# A nanobody against a bacterial VbhA antitoxin domain

The starting design was a nanobody set against the largely helical surface of a bacterial antitoxin VbhA domain-containing protein. All structures here were predicted, and every verdict on binding was computed from them rather than measured.

Target sequence: MLDKPKRLNKAEIAEARQRRLEAMNLQAIEGNPLDAEDVAMFEMFEREGWTHERCIAYILEQAKAAATK

Starting nanobody: QVQLQESGGGLVQAGGSLRLSCAASERTFLLYDMGWFRQAPGREREFLAQIKGRNEKTYYAESVKDRTTISRDNAKNTVYLEMNNLNADDTGIYFCAAKDLTKILSGGNHIYWGQGTQVTVSS

The predicted pose of the binder on its target:
């Protein structure tokens, strides 16, 4: 059981979205964009207000699933 | 933090092929989108190819797409670059890069770079 499975508040969600948009712009300039599935995933994290810890666990689970097929 | 070690550079004949390897020192290799870049003398560093950790999709720069293949071996924590039909414009330092998608969550895009390996194409 996680000690504090909190949701981000409104201000934290806005900051997370801004960080993601800035990262996308930089990566696109370098010819290294997030793919559409990555973008959809970050948008879901922001819509649901997931904490960083929860988001990291989800990403790792997806990578492990891809590696085992 | 990941350490990256490129190998496979050197002198190659025009028309020949380049095969590079990059070994990653970290057990969380699955989290990294692995990529290859190069830098020719007097020019800006140029993206060549990327292979995603999360879904293993590949992306290529249009200028090299028709003669380049990126692949990864997750059991060996290694990414590979193959490029065929080399010419003098392919001469430069080739860099392995690792991007940790989770670092976007904490305030940025964290790209880790190898030291680079020199590739020289003779005519």
């Amino acid at each position: 059981m996680l000690d504090k499975p909190k949701r981000l508040n409104k201000a934290e969600i806005a900051e997370a979205r801004q960080r993601r948009l800035e990262a996308m712009n930089l990566q696109a300039i370098e010819g290294n964009p997030l793919d559409a599935e990555d973008v959809a995933m970050f948008e879901m994290f922001e819509r649901e207000g997931w904490t960083h810890e929860r988001c990291i666990a989800y990403i790792l689970e997806q990578a492990k699933a891809a590696a085992t097929k | 933090q990941v350490q990256l070690q490129e190998s496979g550079g050197g002198l190659v004949q025009a028309g020949g092929s380049l095969r590079l390897s990059c070994a990653a020192s970290e057990r969380t290799f699955l989290l990294y989108d692995m990529g290859w870049f190069r830098q020719a003398p007097g020019r800006e560093r140029e993206f060549l190819a990327q292979i995603k950790g999360r879904n293993e999709k590949t992306y290529y720069a249009e200028s090299v797409k028709d003669r380049t293949t990126i692949s990864r071996d997750n059991a060996k924590n290694t990414v590979y670059l193959e490029m065929n039909n080399l010419n003098a414009d392919d001469t430069g330092i080739y860099f392995c890069a690792a991007k940790d998608l989770t670092k976007i969550l904490s305030g940025g895009n964290h790209i880790y770079w190898g030291q680079g390996t020199q590739v020289t194409v003779s005519s």

Residues are numbered sequentially along each chain, without an antibody numbering scheme.

In the nanobody's CDR3 loop, Leu101, Ile104 and Leu105 gathered around target Phe42, while Lys99 hydrogen-bonded to target Gln27 and Asn32. CDR2 faced an acidic stretch, where its Lys52 and Arg54 formed salt bridges with target Asp38. In CDR1, Leu30 and Leu31 rested against target Ala67 and Leu60, respectively.

Each step made one swap in the parent sequence, meaning the best design up to that point.

## Ser106Gly

Ser106 in CDR3 only grazed target Arg19 and His52. Replacing it with glycine left predicted affinity about the same, and the parent sequence stood. Glycine grazed the same residues, while binder Leu105 lost its backbone hydrogen bond to target His52 and binder Arg45 gained a salt bridge with target Glu30. The serine hydroxyl apparently contributed little.

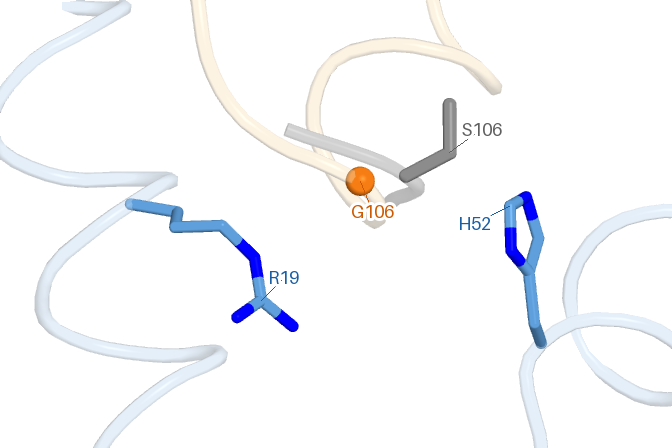
Ser106Gly beside target Arg19 and His52, with the old side chain in gray, the new one in orange and target residues in blue. Throughout, dashed lines are the polar contacts of just the one model drawn; the description keeps to bonds found in a majority of the models.

## Leu30Trp

Binder Leu30, which lay against target Ala67, was enlarged to tryptophan. Predicted affinity hardly moved, so the swap was not kept. The indole spread across target Leu60, Ala63, Lys64 and Ala67, suggesting that covering more of this helix was not enough in itself.

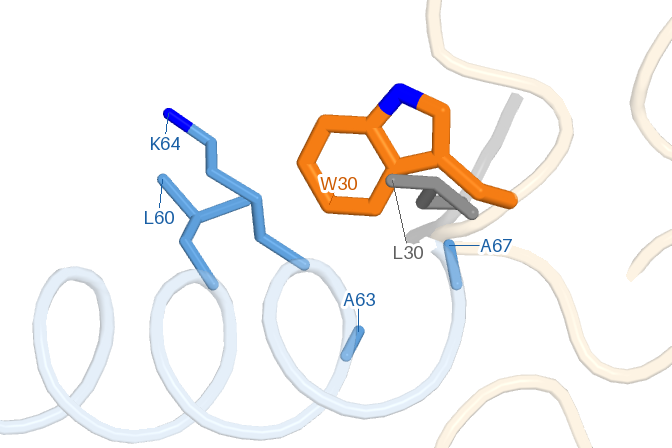
Leu30Trp with target Leu60, Ala63, Lys64 and Ala67.

## Ile104Asp

Aspartate replaced binder Ile104, which sat among target Arg20, Ala23, Leu34 and Phe42. The swap was predicted to be harmful and was dropped. The new residue could not be placed reliably, but burying a carboxylate in these mostly nonpolar surroundings would probably carry a desolvation cost.

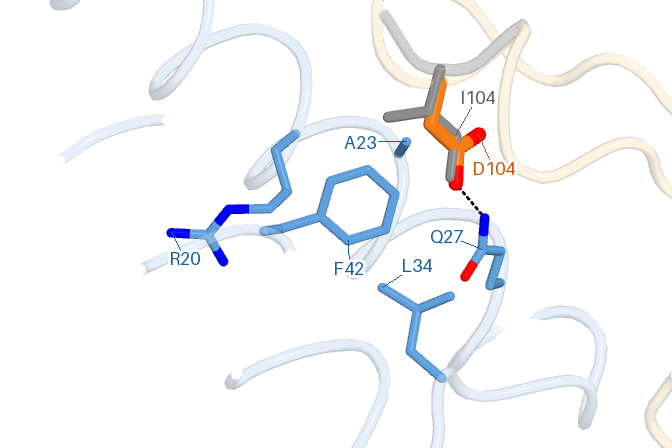
Ile104Asp with target Arg20, Ala23, Leu34 and Phe42.

## Leu31Trp

Binder Leu31, in contact with target Leu60, became tryptophan. Predicted affinity increased, and Trp31 entered the parent sequence. The ring still leaned on target Leu60, and neighboring binder Leu30 gained contact with target Ala63. The broader side chain may have seated CDR1 more snugly along the helix.

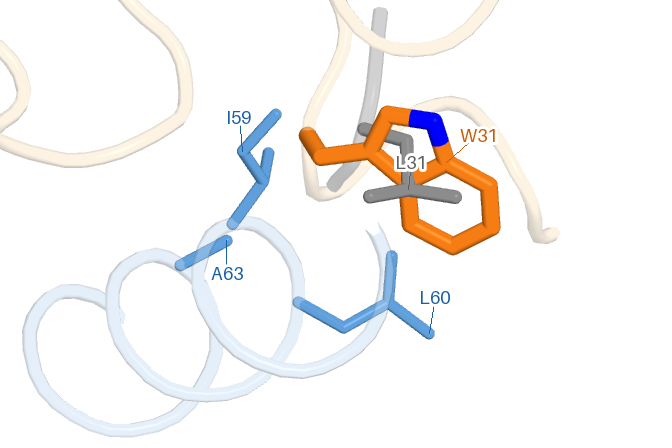
Leu31Trp with target Ile59, Leu60 and Ala63.

## Lys99Leu

Binder Lys99 hydrogen-bonded to target Gln27 and the backbone of target Asn32. A swap to leucine was predicted to be harmless but was not adopted. Leucine gave up those bonds while staying against Gln27, and binder Ile111 came to touch target Gln27 and Glu30. The added packing may have offset the polar losses.

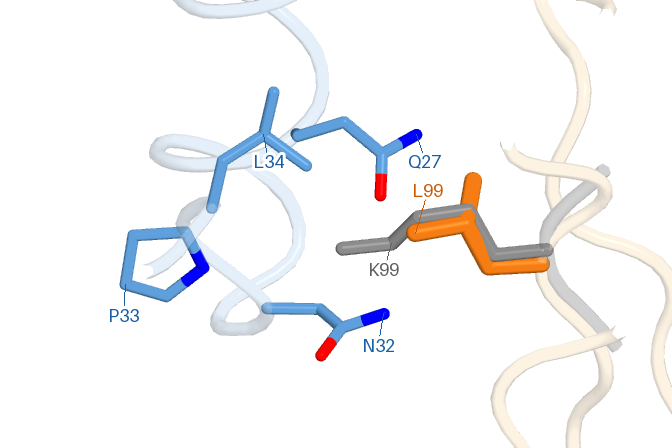
Lys99Leu with target Gln27, Asn32, Pro33 and Leu34.

## Lys52Ser

Serine took the place of binder Lys52, a salt-bridge partner of target Asp38. With predicted affinity essentially level, the parent sequence was retained. Serine made no lasting target contact, although binder Gln50 gained a hydrogen bond to target Asp35. The bridge seemed dispensable, perhaps because binder Arg54 also paired with Asp38.

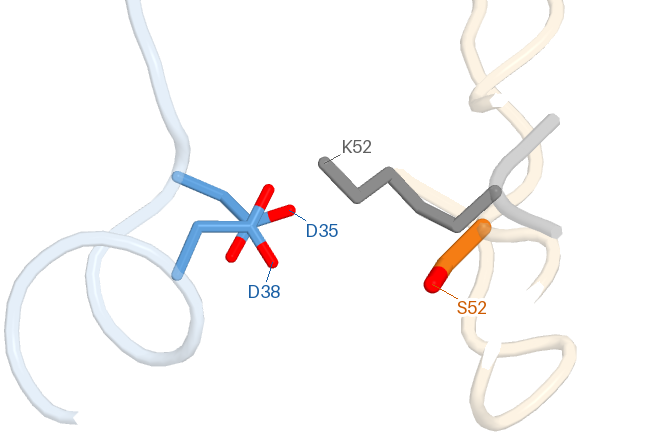
Lys52Ser with target Asp35 and Asp38.

## Lys57Leu

In the parent sequence, binder Lys57 formed a salt bridge with target Glu37. The leucine variant was expected to bind about equally well and was set aside. Leucine had no consistent partner on the target. Exposed ion pairs often gain little over hydration, which may explain the tolerance.

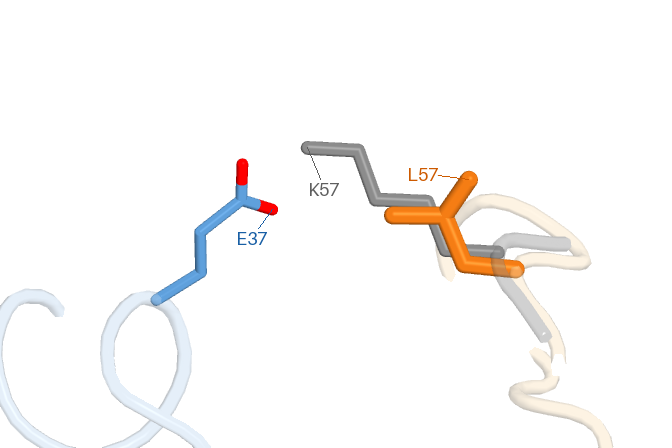
Lys57Leu with target Glu37.

## Arg54Glu

Binder Arg54 paired with target Asp38, lay along target Met41 and Gln62, and hydrogen-bonded to the latter. With glutamate in its place, predicted affinity was far lower, and the swap was rejected. No dependable pose emerged for the glutamate. A likely cause was the loss of arginine's contacts, compounded by repulsion from target Glu37 and Asp38.

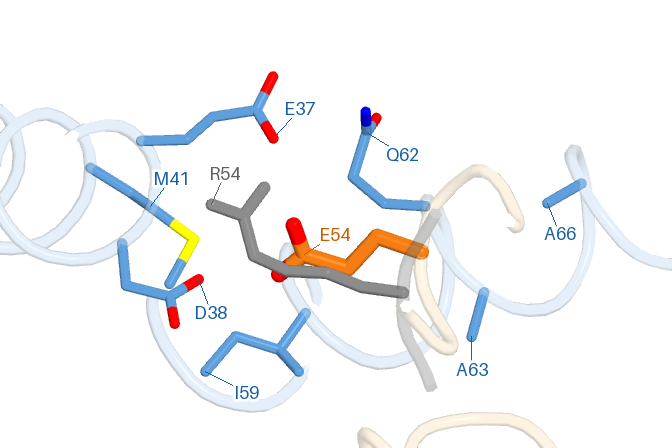
Arg54Glu with target Glu37, Asp38, Met41 and Gln62.

## Leu101Asp

Binder Leu101, which rested on target Phe42, was changed to aspartate. The variant was expected to be a weaker binder, so leucine stayed. The carboxylate ended up near target Asp38, probably trading a favorable hydrophobic contact for repulsion between like charges.

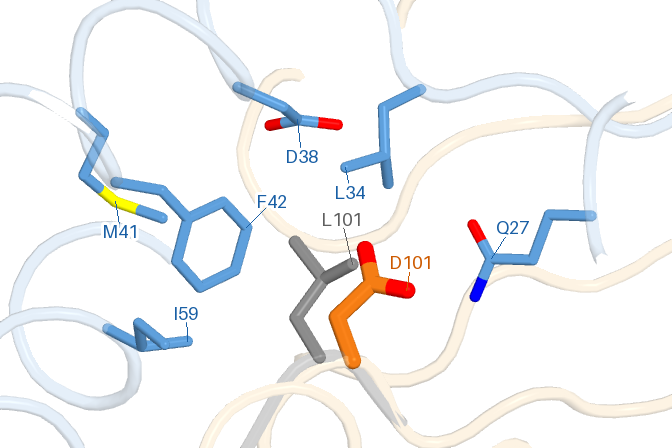
Leu101Asp with target Leu34, Asp38, Met41 and Phe42.

## Lys99Thr

This step put threonine in place of binder Lys99, with its bonds to target Gln27 and the Asn32 backbone. Predicted affinity was similar, and lysine remained. Threonine hydrogen-bonded to Gln27, while binder His110 lost its own bond to that residue. As with leucine, the result implied that position 99 did not require a positive charge.

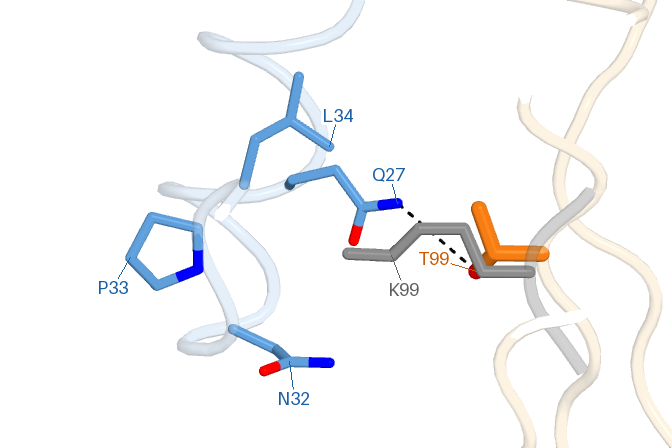
Lys99Thr with target Gln27, Asn32, Pro33 and Leu34.

## His110Ala

His110 in CDR3 touched target Ala23 and hydrogen-bonded to target Gln27. Trimming it to alanine was predicted to be helpful, and Ala110 joined Trp31 in the parent sequence.

Alanine merely brushed Gln27. Binder Leu105 gained contact with target Phe45, but its backbone bond to target His52 disappeared, as did the bond from binder Lys99 to Gln27. Removing the ring may have let the loop settle, though the contacts alone did not explain the gain.

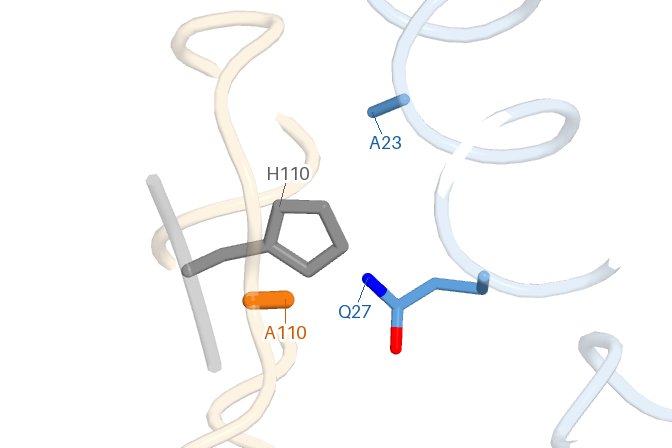
His110Ala with target Ala23 and Gln27.

## Arg54Gly

Binder Arg54, now engaging the target's Glu37 backbone as well as Asp38, Met41 and Gln62, was reduced to glycine. Predicted affinity decreased, and arginine was kept. Glycine only skimmed target Ala63, Ala66 and Ala67, while binder Gln50 and Lys99 lost hydrogen bonds to target Asn32. Since no opposing charge was introduced, arginine's own contacts appeared to matter.

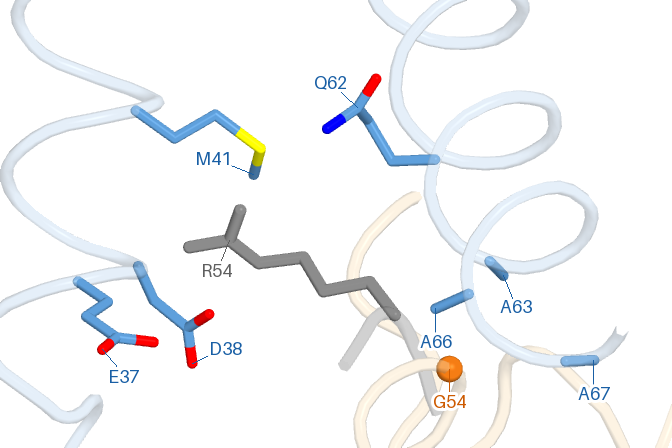
Arg54Gly with target Glu37, Asp38, Met41, Gln62 and Ala66.

## Ser106Arg

Arginine was tried at binder Ser106, on the fringe of target Arg19 and His52. The swap was predicted to be neutral and was not carried forward. Arginine made only glancing contact with those residues and target Ile56, so its extra length apparently found no useful partner.

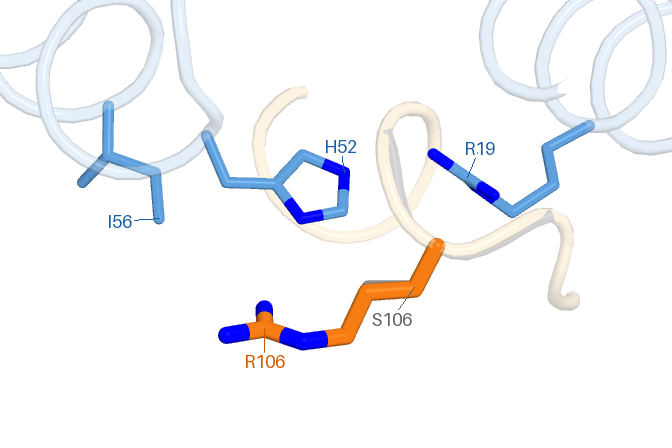
Ser106Arg with target Arg19, His52 and Ile56.

## Gly53Pro

Gly53 in CDR2, lightly touching target Ala63 and Ala66, became proline. Predicted affinity was lower, and the parent sequence stood. Proline had no stable target contact, and adjacent binder Arg54 lost its hold on target Met41 and the Glu37 backbone. Binder Gln50 also lost its bond to target Asn32. Proline's restricted backbone probably disturbed the loop shape that positioned the arginine.

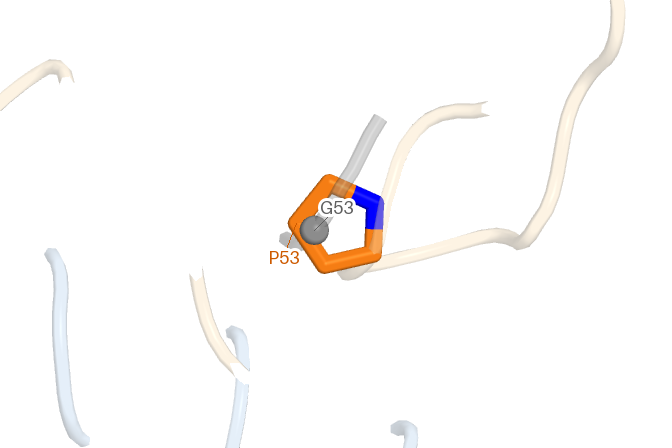
Gly53Pro, with no target residue near enough to be drawn.

## Ile104Leu

Binder Ile104, nestled among target Arg20, Ala23, Gln27, Leu34 and Phe42, was exchanged for its isomer leucine. The variant was expected to be a much weaker binder and was discarded.

Leucine retained Ala23, Leu34 and Phe42 but no longer pressed against Arg20 or Gln27, and binder Leu105 lost target Phe45. Together with the aspartate result, this suggested that the site favored isoleucine's β-branched shape as well as its hydrophobicity.

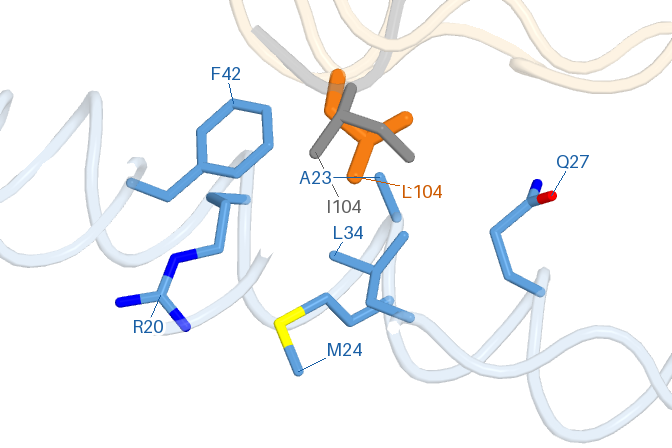
Ile104Leu with target Arg20, Ala23, Gln27, Leu34 and Phe42.

## Asp33Arg

Asp33 in CDR1 sat near the like charge of target Asp38. Swapping it for arginine was predicted to be harmful, so aspartate stayed.

Arginine did form a salt bridge with Asp38, and binder Lys52 gained one with target Glu37. However, binder Arg54 and Asn55 lost their hydrogen bonds to Glu37, and Arg54 left target Met41. The new pairings may have cost more in disrupted CDR2 contacts than they returned.

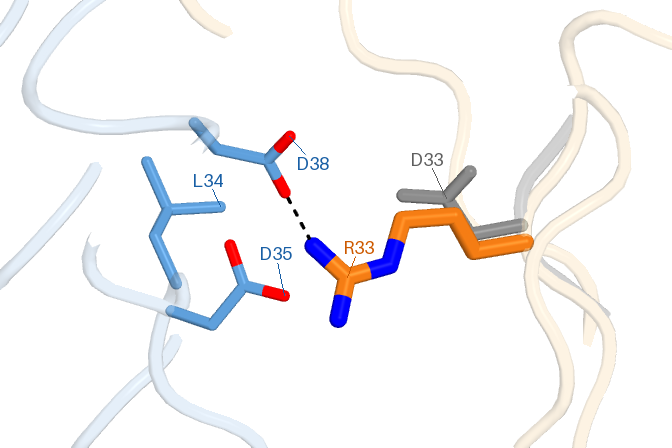
Asp33Arg with target Leu34, Asp35 and Asp38.

## Ser106Tyr

Binder Ser106, still in faint contact with target Arg19 and His52, was replaced by tyrosine. Predicted affinity was higher, and Tyr106 was added to the parent sequence.

The ring lay against target His52. Binder Leu105 regained its backbone hydrogen bond to that histidine, and the backbones of binder Gly108 and Ala110 bonded to target Gln27. Tyrosine may have steadied CDR3 enough to outweigh the contacts lost between binder Tyr59 and target Asp35 and between Leu105 and target Phe45.

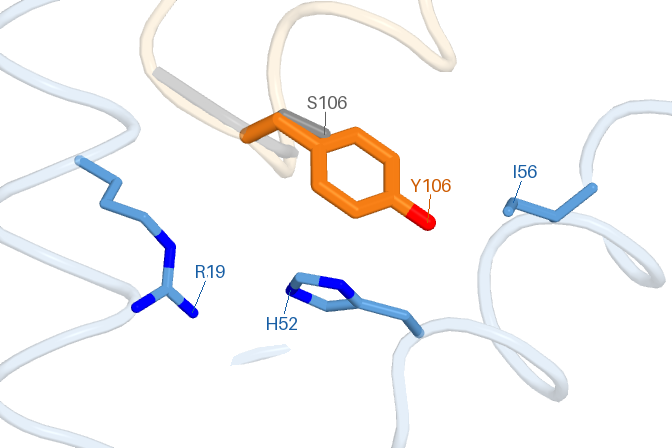
Ser106Tyr with target Arg19, His52 and Ile56.

## Tyr106His

Histidine replaced binder Tyr106, which rested against target His52. Predicted affinity decreased, and tyrosine was retained. Histidine lost that contact and scarcely reached target Arg19. Its smaller, more polar ring presumably could not supply the same packing surface.

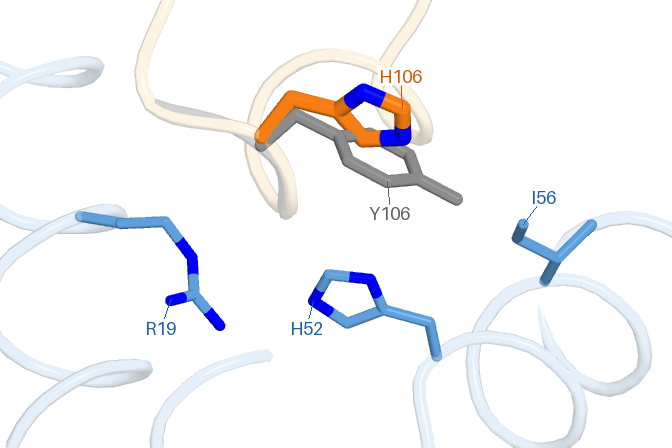
Tyr106His with target Arg19, His52 and Ile56.

## Glu56Arg

Glu56 in CDR2, at the edge of target Ala66 and Ala67, was changed to arginine. Predicted affinity held roughly steady, leaving the parent sequence as it was. Arginine settled against Ala66 without forming a salt bridge, so charge seemed to matter little here.

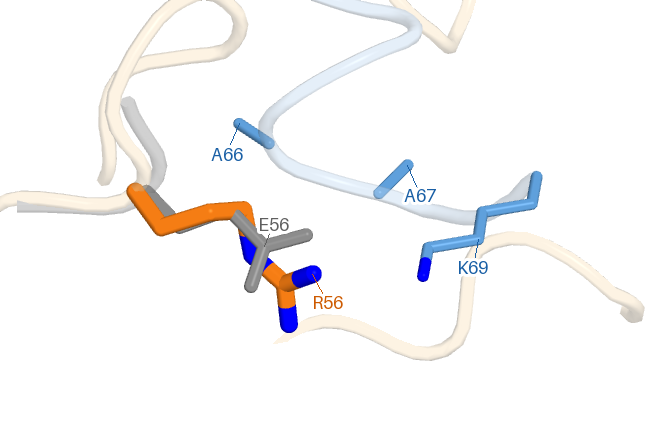
Glu56Arg with target Ala66, Ala67 and Lys69.

## The design with Leu31Trp, His110Ala and Ser106Tyr

The best design overall combined these three swaps. It was expected to be a far stronger binder than the starting nanobody, and its interface was modelled with confidence.

Final nanobody: QVQLQESGGGLVQAGGSLRLSCAASERTFLWYDMGWFRQAPGREREFLAQIKGRNEKTYYAESVKDRTTISRDNAKNTVYLEMNNLNADDTGIYFCAAKDLTKILYGGNAIYWGQGTQVTVSS

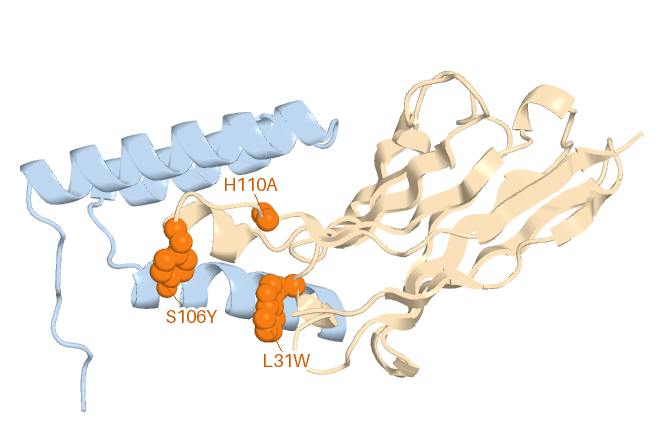
The whole final complex, with the target in pale blue, the binder in pale orange and the side chains that differ from the start as orange spheres.

## What this target wanted from a binder

The predictions favored a closely fitted hydrophobic CDR3 around target Phe42, with isoleucine at binder position 104 and a nonpolar residue such as leucine at 101. Binder Leu105 shared this patch, though it was never varied. Nearby, they preferred tyrosine at 106, against target His52, and a small alanine over histidine at 110. In CDR1, tryptophan was favored at 31, against target Leu60, but offered no advantage at 30.

Facing the target's acidic stretch, the predictions favored arginine at binder position 54, which combined charge pairing, hydrogen bonding and packing, with glycine beside it at 53. Binder positions 52, 56, 57 and 99 each tolerated the swaps tried, even where a salt bridge or hydrogen bond was lost.

The computed outcomes argued against acidic residues at binder positions 54, 101 and 104, and against glycine at 54 or proline at 53. They also disfavored two chemically plausible choices: leucine at 104, which preserved hydrophobicity but changed shape, and arginine at 33, which gained a salt bridge while neighboring contacts gave way.